The nanobody in this run covered two helical stretches of its target and the short loop between them, a surface rich in aspartate and glutamate with a patch of small and nonpolar side chains. The target was a sequence from a bacterial Na+/phosphate symporter, possibly a single domain of it. Every structure and outcome here was predicted by computer, and none was measured.

Target: MSVLRELKTSLLDWEARVVLESLSREIQRLKDIAENSTDEDEAADAGNDCLEVVGLKERLETEAASVFGDQIKDFSRDEV

Starting nanobody: QVQLQESGGGLVQAGGSLRLSCKASGIILDLYSMTWYRQAPGKERELVALILPSGASFTVDSVKGRFTISRDNVQNTVYLEMNNLKPEDTAVYYCNAKDSETKKRYWGQGTQVTVSS

Here is the predicted structure of the unmutated complex.
């Protein structure tokens, strides 16, 4: 059975900022691997993971902005 | 069984454009993450762009703004549109599909792109 489980929790403003900043760093790390790794599997897997983490960050930014205001998006915005 | 066939390469002047195609048989592309790689003479093969089943795409910085990856699920084809080509883009371009469950990769035979200065 493939039922997806979800974690529900509450984040304060500063906690959301830490999470968003950490995702931005992970996106950059994965992008660097995708661009620079000579291991074809590693590079492709990193690119794929990078896109998934970008999607996660975008969802969290949208929710965080609805609660704390759009300025939380100014914290870090990465392009892939 | 599974075959990826690249086409659309050729000789083009710097600043020109080409559109590469990767047509698949034996798999349904809309279920796969698809990647374009390139290999220039004397260099290692490098990732250029990839596209998820969702349509989300990634391109490396060296081609960002110039290359666009897309998919046409009706024709079971992935494209790489290449604009403002530079001599450093000269390479054999390969498409690749990865099965996320088996981890097996399928490669095309490659198509040569040559950009003259």

Residues are numbered sequentially along each chain, not by an antibody scheme, and all mutations were in the nanobody. In the starting model, its framework gripped the target's E40 and the area around K31 and E35. CDR1 reached the target's N48, CDR2 lay over L51, and CDR3 faced D41 and D45. Each variant was built from, and compared with, the current lead, initially this starting design.

## Variant 1: L50Q and A56L

In CDR2, L50 rested against the target's G47 and L51, while A56 only grazed L51. With L50->Q and A56->L, the design ranked worse, and its position on the target could not be modelled reliably. A polar amide may suit this nonpolar patch poorly, or the larger side chain at 56 may have crowded it.

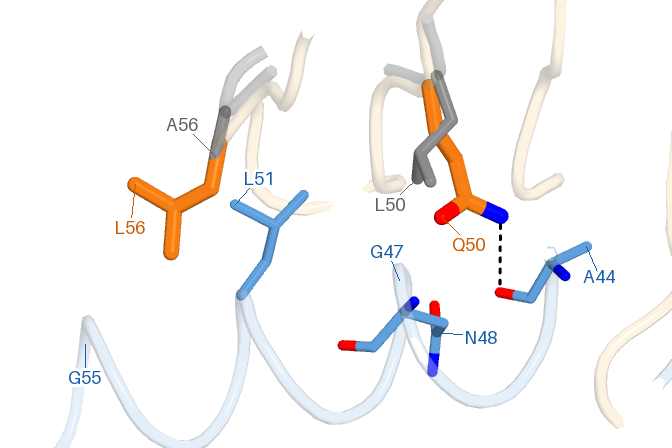
L50->Q and A56->L near the target's G47, N48 and L51, with old side chains in gray, new ones in orange and target residues in blue. Throughout, dashed lines are the polar contacts of just the one model drawn; the description keeps to bonds found in a majority of the models.

## Variant 2: F58Y and T59P

F58->Y added a hydroxyl to a CDR2 ring nestled among the target's K31, A34, L51 and V80. T59->P replaced a neighbor that brushed the target's E35 and V80. Predicted affinity was lower, and no dependable pose emerged. A buried hydroxyl needs a partner, and proline can disrupt a strand, so either could have been responsible.

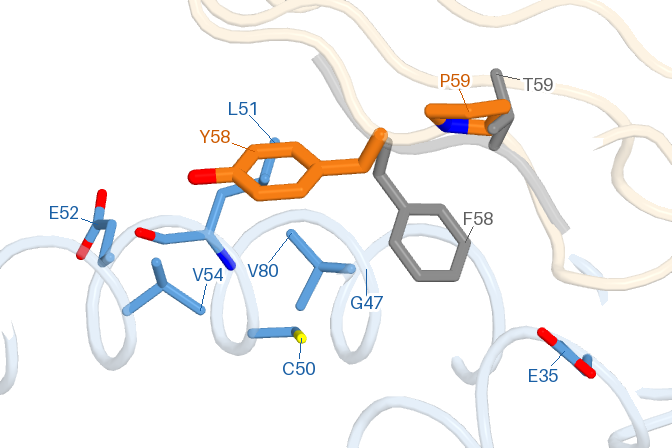
F58->Y and T59->P laid onto the earlier pose, near the target's E35, C50, L51 and V80.

## Variant 3: L52I and F58T

The nanobody's L52 lay against the target's N48 and L51, close to where F58 filled the space between the helices. The variant carrying L52->I and F58->T was predicted to bind more weakly. Its placement was uncertain, but threonine probably could not cover what the ring had, and isoleucine's different branching may have contributed.

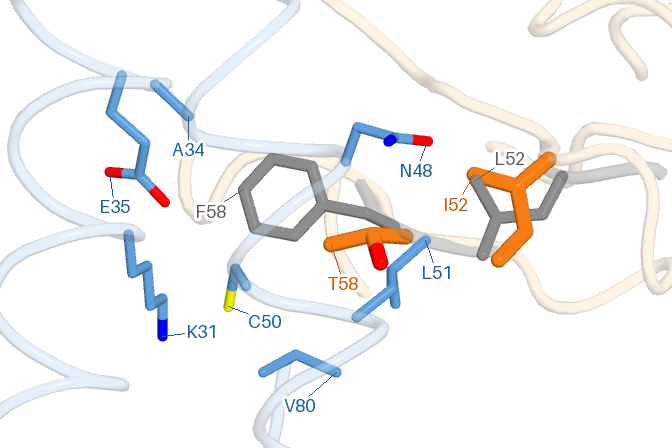
F58->T and L52->I laid onto the earlier pose, near the target's K31, A34, N48 and L51.

## Variant 4: L52F and R105W

L52->F enlarged the side chain over the target's N48 and L51. In CDR3, R105->W replaced an arginine that formed salt bridges with the target's D41 and D45. The pair ranked worse and left the binding geometry unresolved. Losing a positive charge beside these aspartates is a plausible cost, though the added bulk could also have mattered.

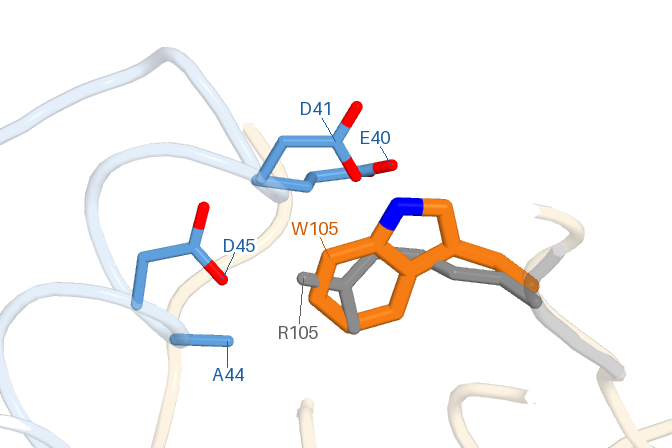
R105->W laid onto the earlier pose, near the target's E40, D41 and D45.

## Variant 5: L50Y, A56M and R105E

L50->Y and A56->M put larger side chains where the originals met the target's L51, and R105->E reversed the charge paired with the target's D41 and D45. Predicted affinity fell, with no trustworthy model of the complex. Glutamate would be expected to repel those aspartates, but crowding in CDR2 cannot be excluded.

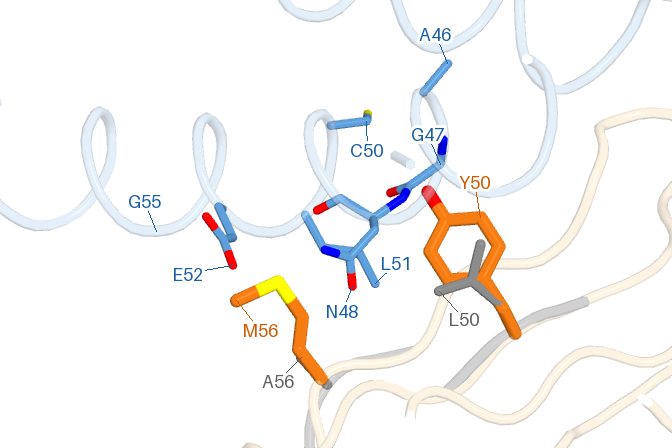
L50->Y and A56->M laid onto the earlier pose, near the target's G47, N48 and L51.

## Variant 6: L50E and S57A

L50->E introduced an acid where leucine had covered the target's G47 and L51. S57->A trimmed a CDR2 serine in only faint contact with the target's L51. This design ranked below the current lead and could not be placed with confidence. The glutamate is the likelier culprit, since burying a charge against a nonpolar patch is costly.

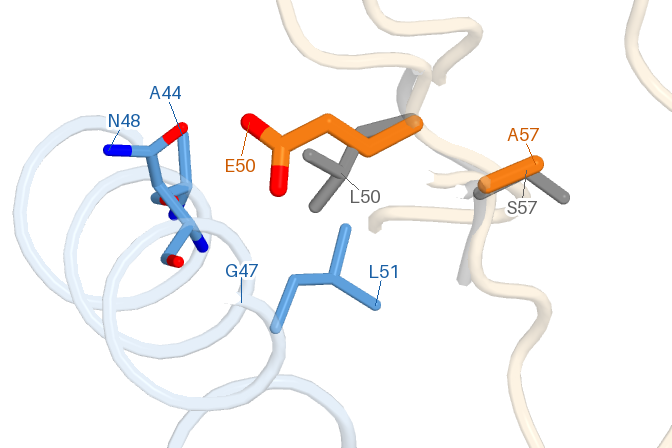
L50->E and S57->A laid onto the earlier pose, near the target's G47, N48 and L51.

## Variant 7: L50F, L52K and R105V

L50->F and L52->K replaced the leucines spanning the target's G47, N48 and L51, while R105->V removed the charge facing the target's D41 and D45. Weaker binding was predicted, and the pose was unreliable. Phenylalanine kept position 50 nonpolar but may have been too large, although the other mutations could equally explain the result.

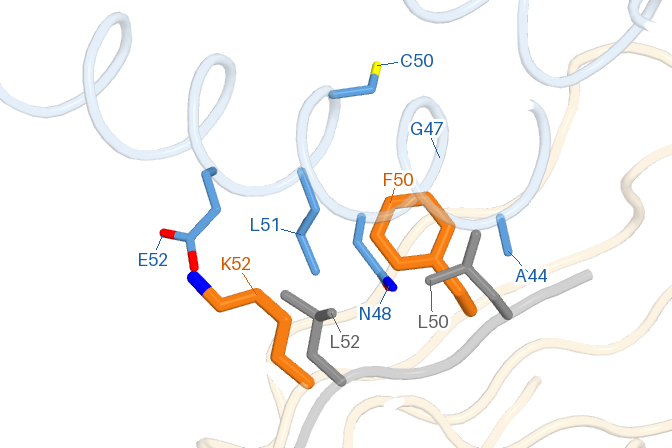
L50->F and L52->K near the target's G47, N48, L51 and E52.

## Variant 8: L50E and R105S

L50->E, at the contact with the target's G47 and L51, was combined with R105->S, at the salt bridges to D41 and D45. The variant ranked worse, without a credible pose. Both mutations made the nanobody more negative, which would be expected to hurt against so acidic a surface.

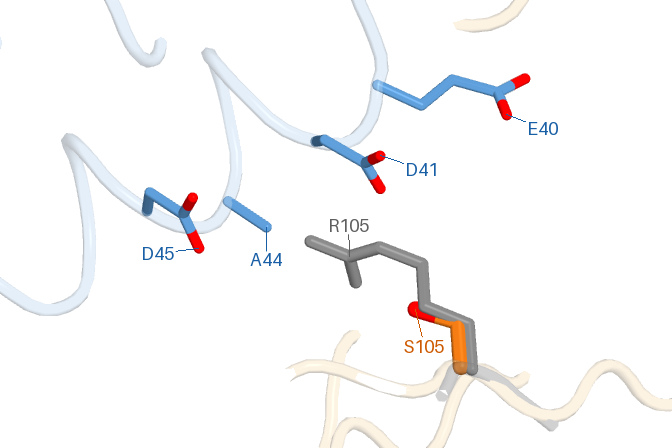
R105->S laid onto the earlier pose, near the target's E40, D41 and D45.

## Variant 9: T35H

T35->H replaced a CDR1 threonine that just skimmed the target's A44. Predicted affinity was higher, and this variant became the current lead.

H35 settled against the target's A44 and hydrogen-bonded to N48, apparently spanning a gap that threonine was too short to fill. Nearby, the nanobody's L47 traded the target's A44 for A34, L50 gained contact with N48, and L52 reached the target's E52.

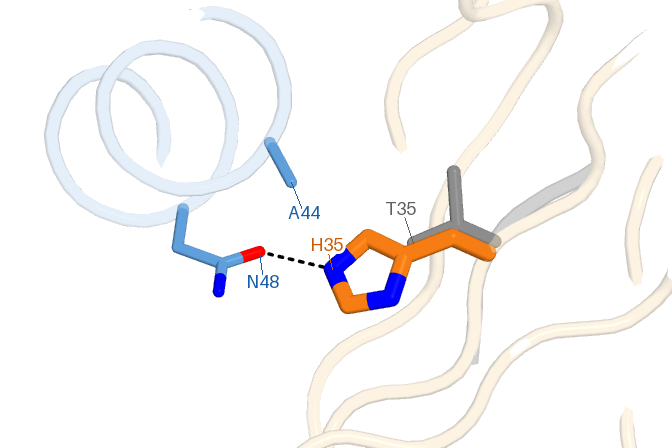
T35->H beside the target's A44 and N48.

## Variant 10: K98R and S100R

In CDR3, K98 formed a salt bridge with the target's D45, while S100 had no lasting contact. With K98->R and S100->R, the design was predicted to bind more weakly.

R98 paired with the target's D41 and D45, and R100 lay along N48 and paired with D49 and E52. However, the nanobody's H35 lost its hydrogen bond to N48, L47 left the target's A43, and R105 switched from D45 to E40. These disturbances may have outweighed the new salt bridges, including one from the nanobody's K103 to D45.

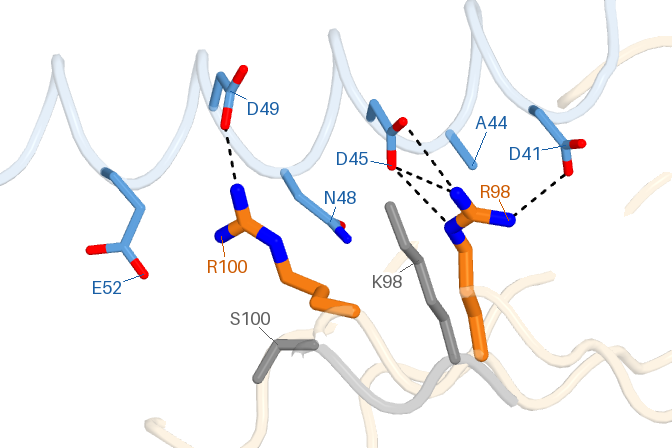
K98->R and S100->R near the target's D41, D45, N48, D49 and E52.

## Variant 11: L52H

L52->H put a polar ring where leucine had touched the target's N48, L51 and E52. The ranking was essentially unchanged, and the current lead stayed.

H52 kept contact with N48 and hydrogen-bonded to the target's E52. The nanobody's A56 moved onto the target's L51, but positions 50 and 52 both let go of it, and L47 left the target's A34. The polar gain seems to have roughly balanced the lost packing.

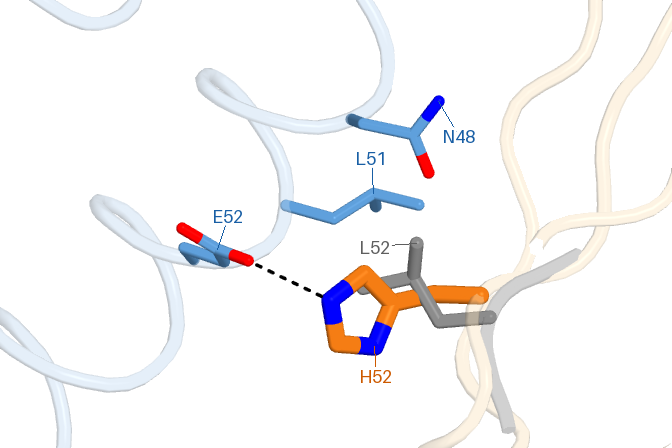
L52->H beside the target's N48, L51 and E52.

## Variant 12: S57T, S100R and R105K

S57->T altered a marginal contact with the target's L51, S100->R lengthened an unengaged side chain, and R105->K replaced the arginine paired with the target's D41 and D45. Together they ranked worse.

T57 stayed peripheral, and R100 again reached the target's N48, D49 and E52. K105 held only D41, which K98 now also paired with, while L50 lost contact with N48. These shifts do not clearly explain the decline.

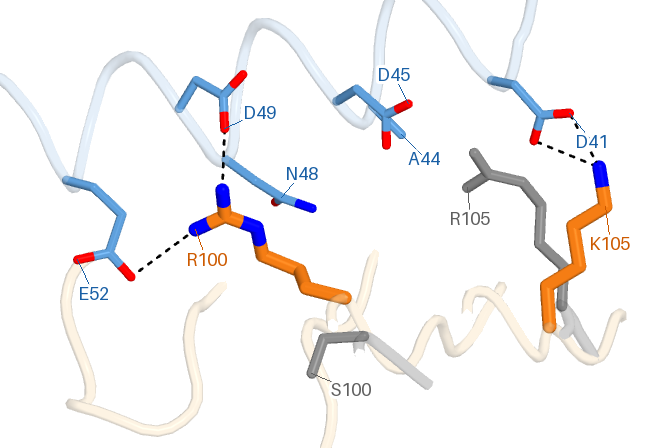
R105->K and S100->R near the target's D41, D45, D49 and E52.

## Variant 13: S57T, K98R and S100R

Here S57->T, at the fringe of the target's L51, and S100->R, at a site without steady contacts, joined K98->R, at the salt bridge to the target's D45. Predicted affinity dropped.

T57 still hardly reached L51. R98 paired with the target's D41 and D45, and R100 with D49 and E52, but R105 lost D45 and L50 lost N48. As in variant 10, R98 and R105 may have competed for the same aspartates.

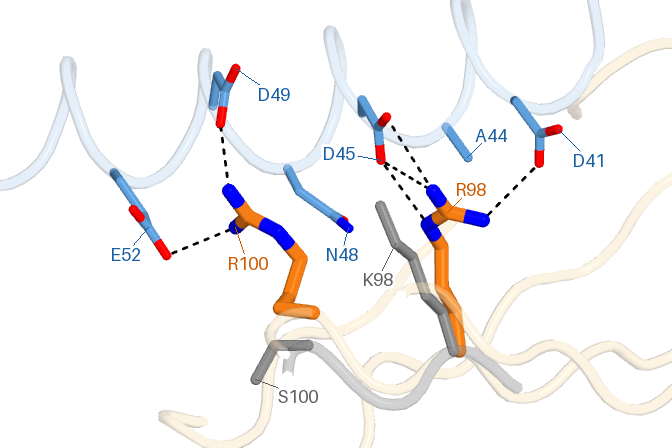
K98->R and S100->R near the target's D41, D45, D49 and E52.

## Variant 14: L50Y and S57A

In the current lead, L50 fitted against the target's G47, N48 and L51, and S57 only brushed L51. The variant with L50->Y and S57->A ranked far worse and had no reliable pose. Tyrosine probably overfilled a spot where the target's glycine lets the chains approach closely, though its effect was not separated from that of S57->A.

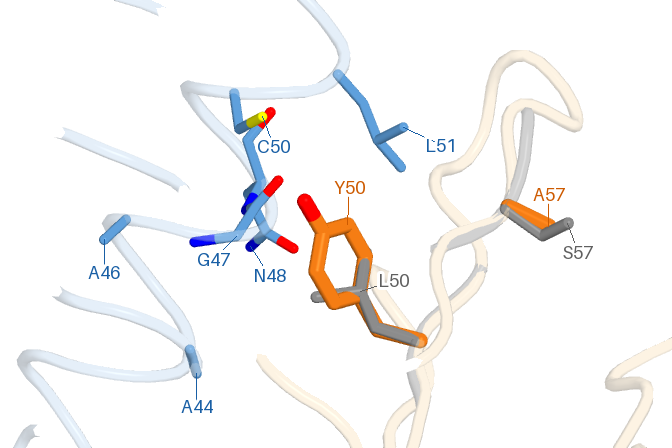
L50->Y and S57->A laid onto the earlier pose, near the target's G47, N48 and L51.

## Variant 15: H35T and L52H

H35->T restored the original threonine in place of a histidine that contacted the target's A44 and N48. L52->H again replaced the leucine over the target's N48, L51 and E52. The result was predicted to bind more weakly.

T35 only grazed A44, while H52 hydrogen-bonded to the target's E52. Farther away, the nanobody's F58 lost V80, and D61 lost its salt bridge to K31. Since L52->H alone had been neutral, removing H35 was the likely cause.

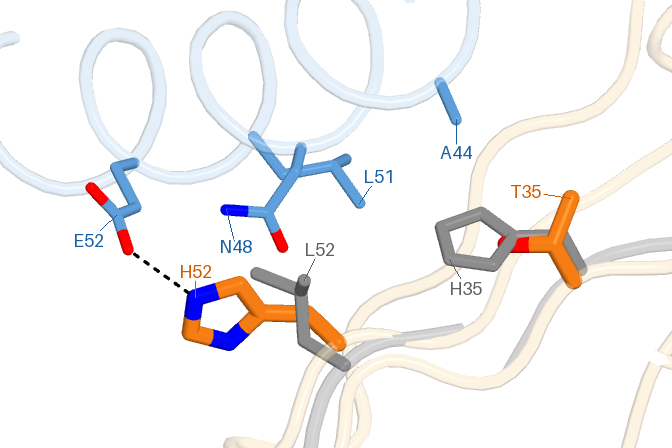
L52->H and H35->T near the target's A44, N48, L51 and E52.

## Variant 16: K98R, S100R and R105K

K98->R and R105->K swapped the basic residues facing the target's D45 and, for R105, D41 too. S100->R added another where serine had made no steady contact. This combination ranked better and took over as the current lead.

R98 paired with the target's D41 and rested on A44, K105 also paired with D41, and R100 bridged to D49 and E52. Only R105->K separated this design from variant 10, so lysine helped in this setting, perhaps by leaving room for R98. Unlike variants 10, 12 and 13, it also preserved the contacts of both H35 and L50 with the target's N48.

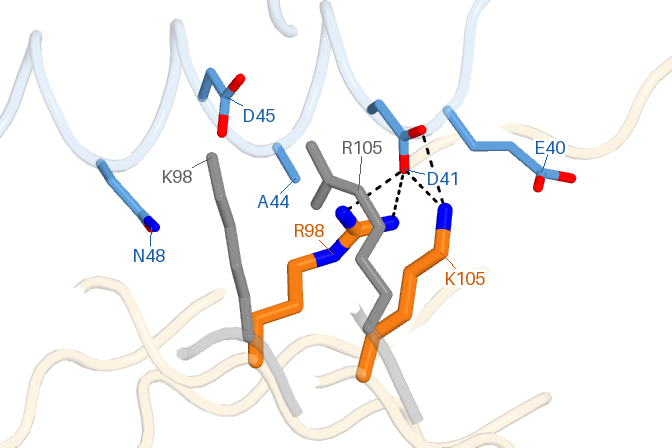
R105->K and K98->R near the target's D41, A44 and D45.

## Variant 17: L52H and S57T

L52->H, over the target's N48, L51 and E52, was now paired with S57->T, at the edge of the target's L51. Tighter binding was predicted, and both mutations were carried into the current lead.

H52 lay against the target's N48 and hydrogen-bonded to E52, while T57 remained marginal. A56 took over from L50 in contacting the target's L51, and R98 drew against D41 and gained a salt bridge to D45. Because L52->H had been neutral earlier, the gain may have depended on T57, the altered CDR3, or both.

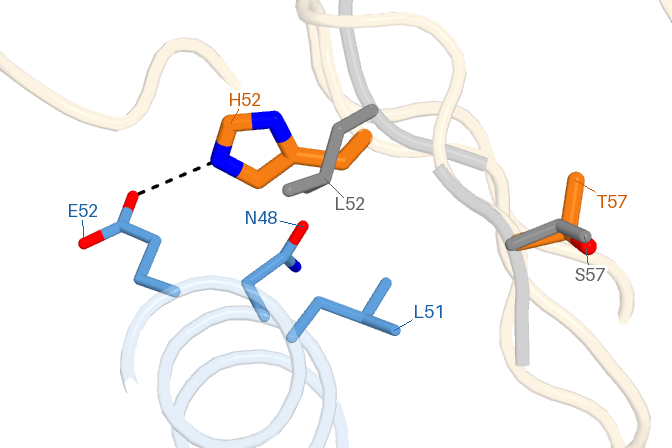
L52->H and S57->T near the target's N48, L51 and E52.

## Variant 18: S33I

S33->I replaced a small CDR1 residue that hydrogen-bonded to the target's N48. Predicted affinity was far lower, so the current lead was kept.

I33 touched N48 but could not hydrogen-bond through its side chain. H35 also lost its bond to N48, H52 lost its bond to the target's E52, and L47 left A34, while F58 gained contact with the target's G47. The bulky nonpolar group seems to have unsettled the surrounding polar network.

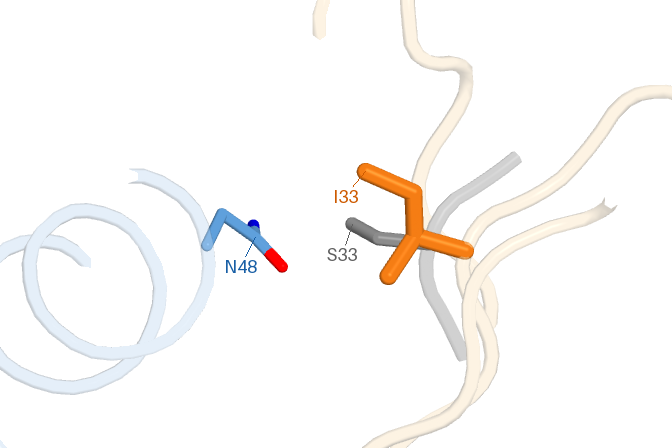
S33->I beside the target's N48.

## What this target wants

The best design overall was variant 17, carrying T35->H, L52->H, S57->T, K98->R, S100->R and R105->K. It ranked far better than the start, although its interface was predicted with only moderate confidence.

Final nanobody: QVQLQESGGGLVQAGGSLRLSCKASGIILDLYSMHWYRQAPGKERELVALIHPSGATFTVDSVKGRFTISRDNVQNTVYLEMNNLKPEDTAVYYCNARDRETKKKYWGQGTQVTVSS

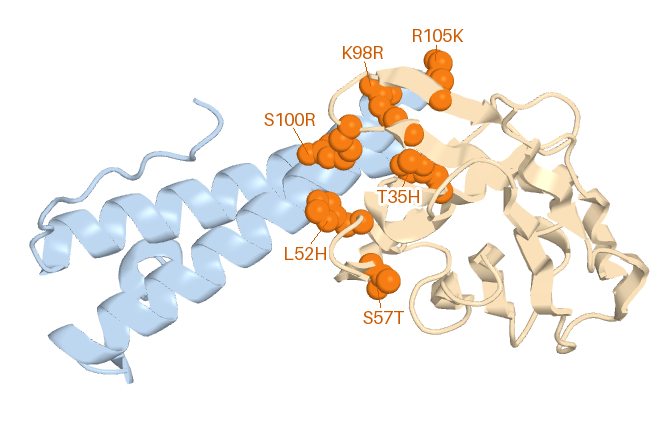
The whole final complex, with the target in pale blue, the nanobody in pale orange and side chains that differ from the start as orange spheres.

The predictions favored polar partners around the target's N48: a small hydrogen-bonding serine at nanobody position 33 and a histidine at 35. These positions had the clearest evidence, since each was mutated alone. Histidine at 52 added a hydrogen bond to the target's E52, but improved the ranking only in company.

Over the target's A34, G47 and L51, the models favored keeping the nanobody's L50 and F58. Every replacement ranked worse, though always alongside other mutations. The framework contacts were never varied and persisted, with Y37, R45 and W107 around the target's E40, and V60 and D61 near E35 and K31.

Along the target's D41, D45, D49 and E52, the predictions favored positive side chains in a particular arrangement, R98 and R100 with K105. Adding arginines alone was not enough. They argued against a bulky nonpolar residue at 33 and, more tentatively, against aromatic or polar residues at 50 and the loss of positive charge at 105.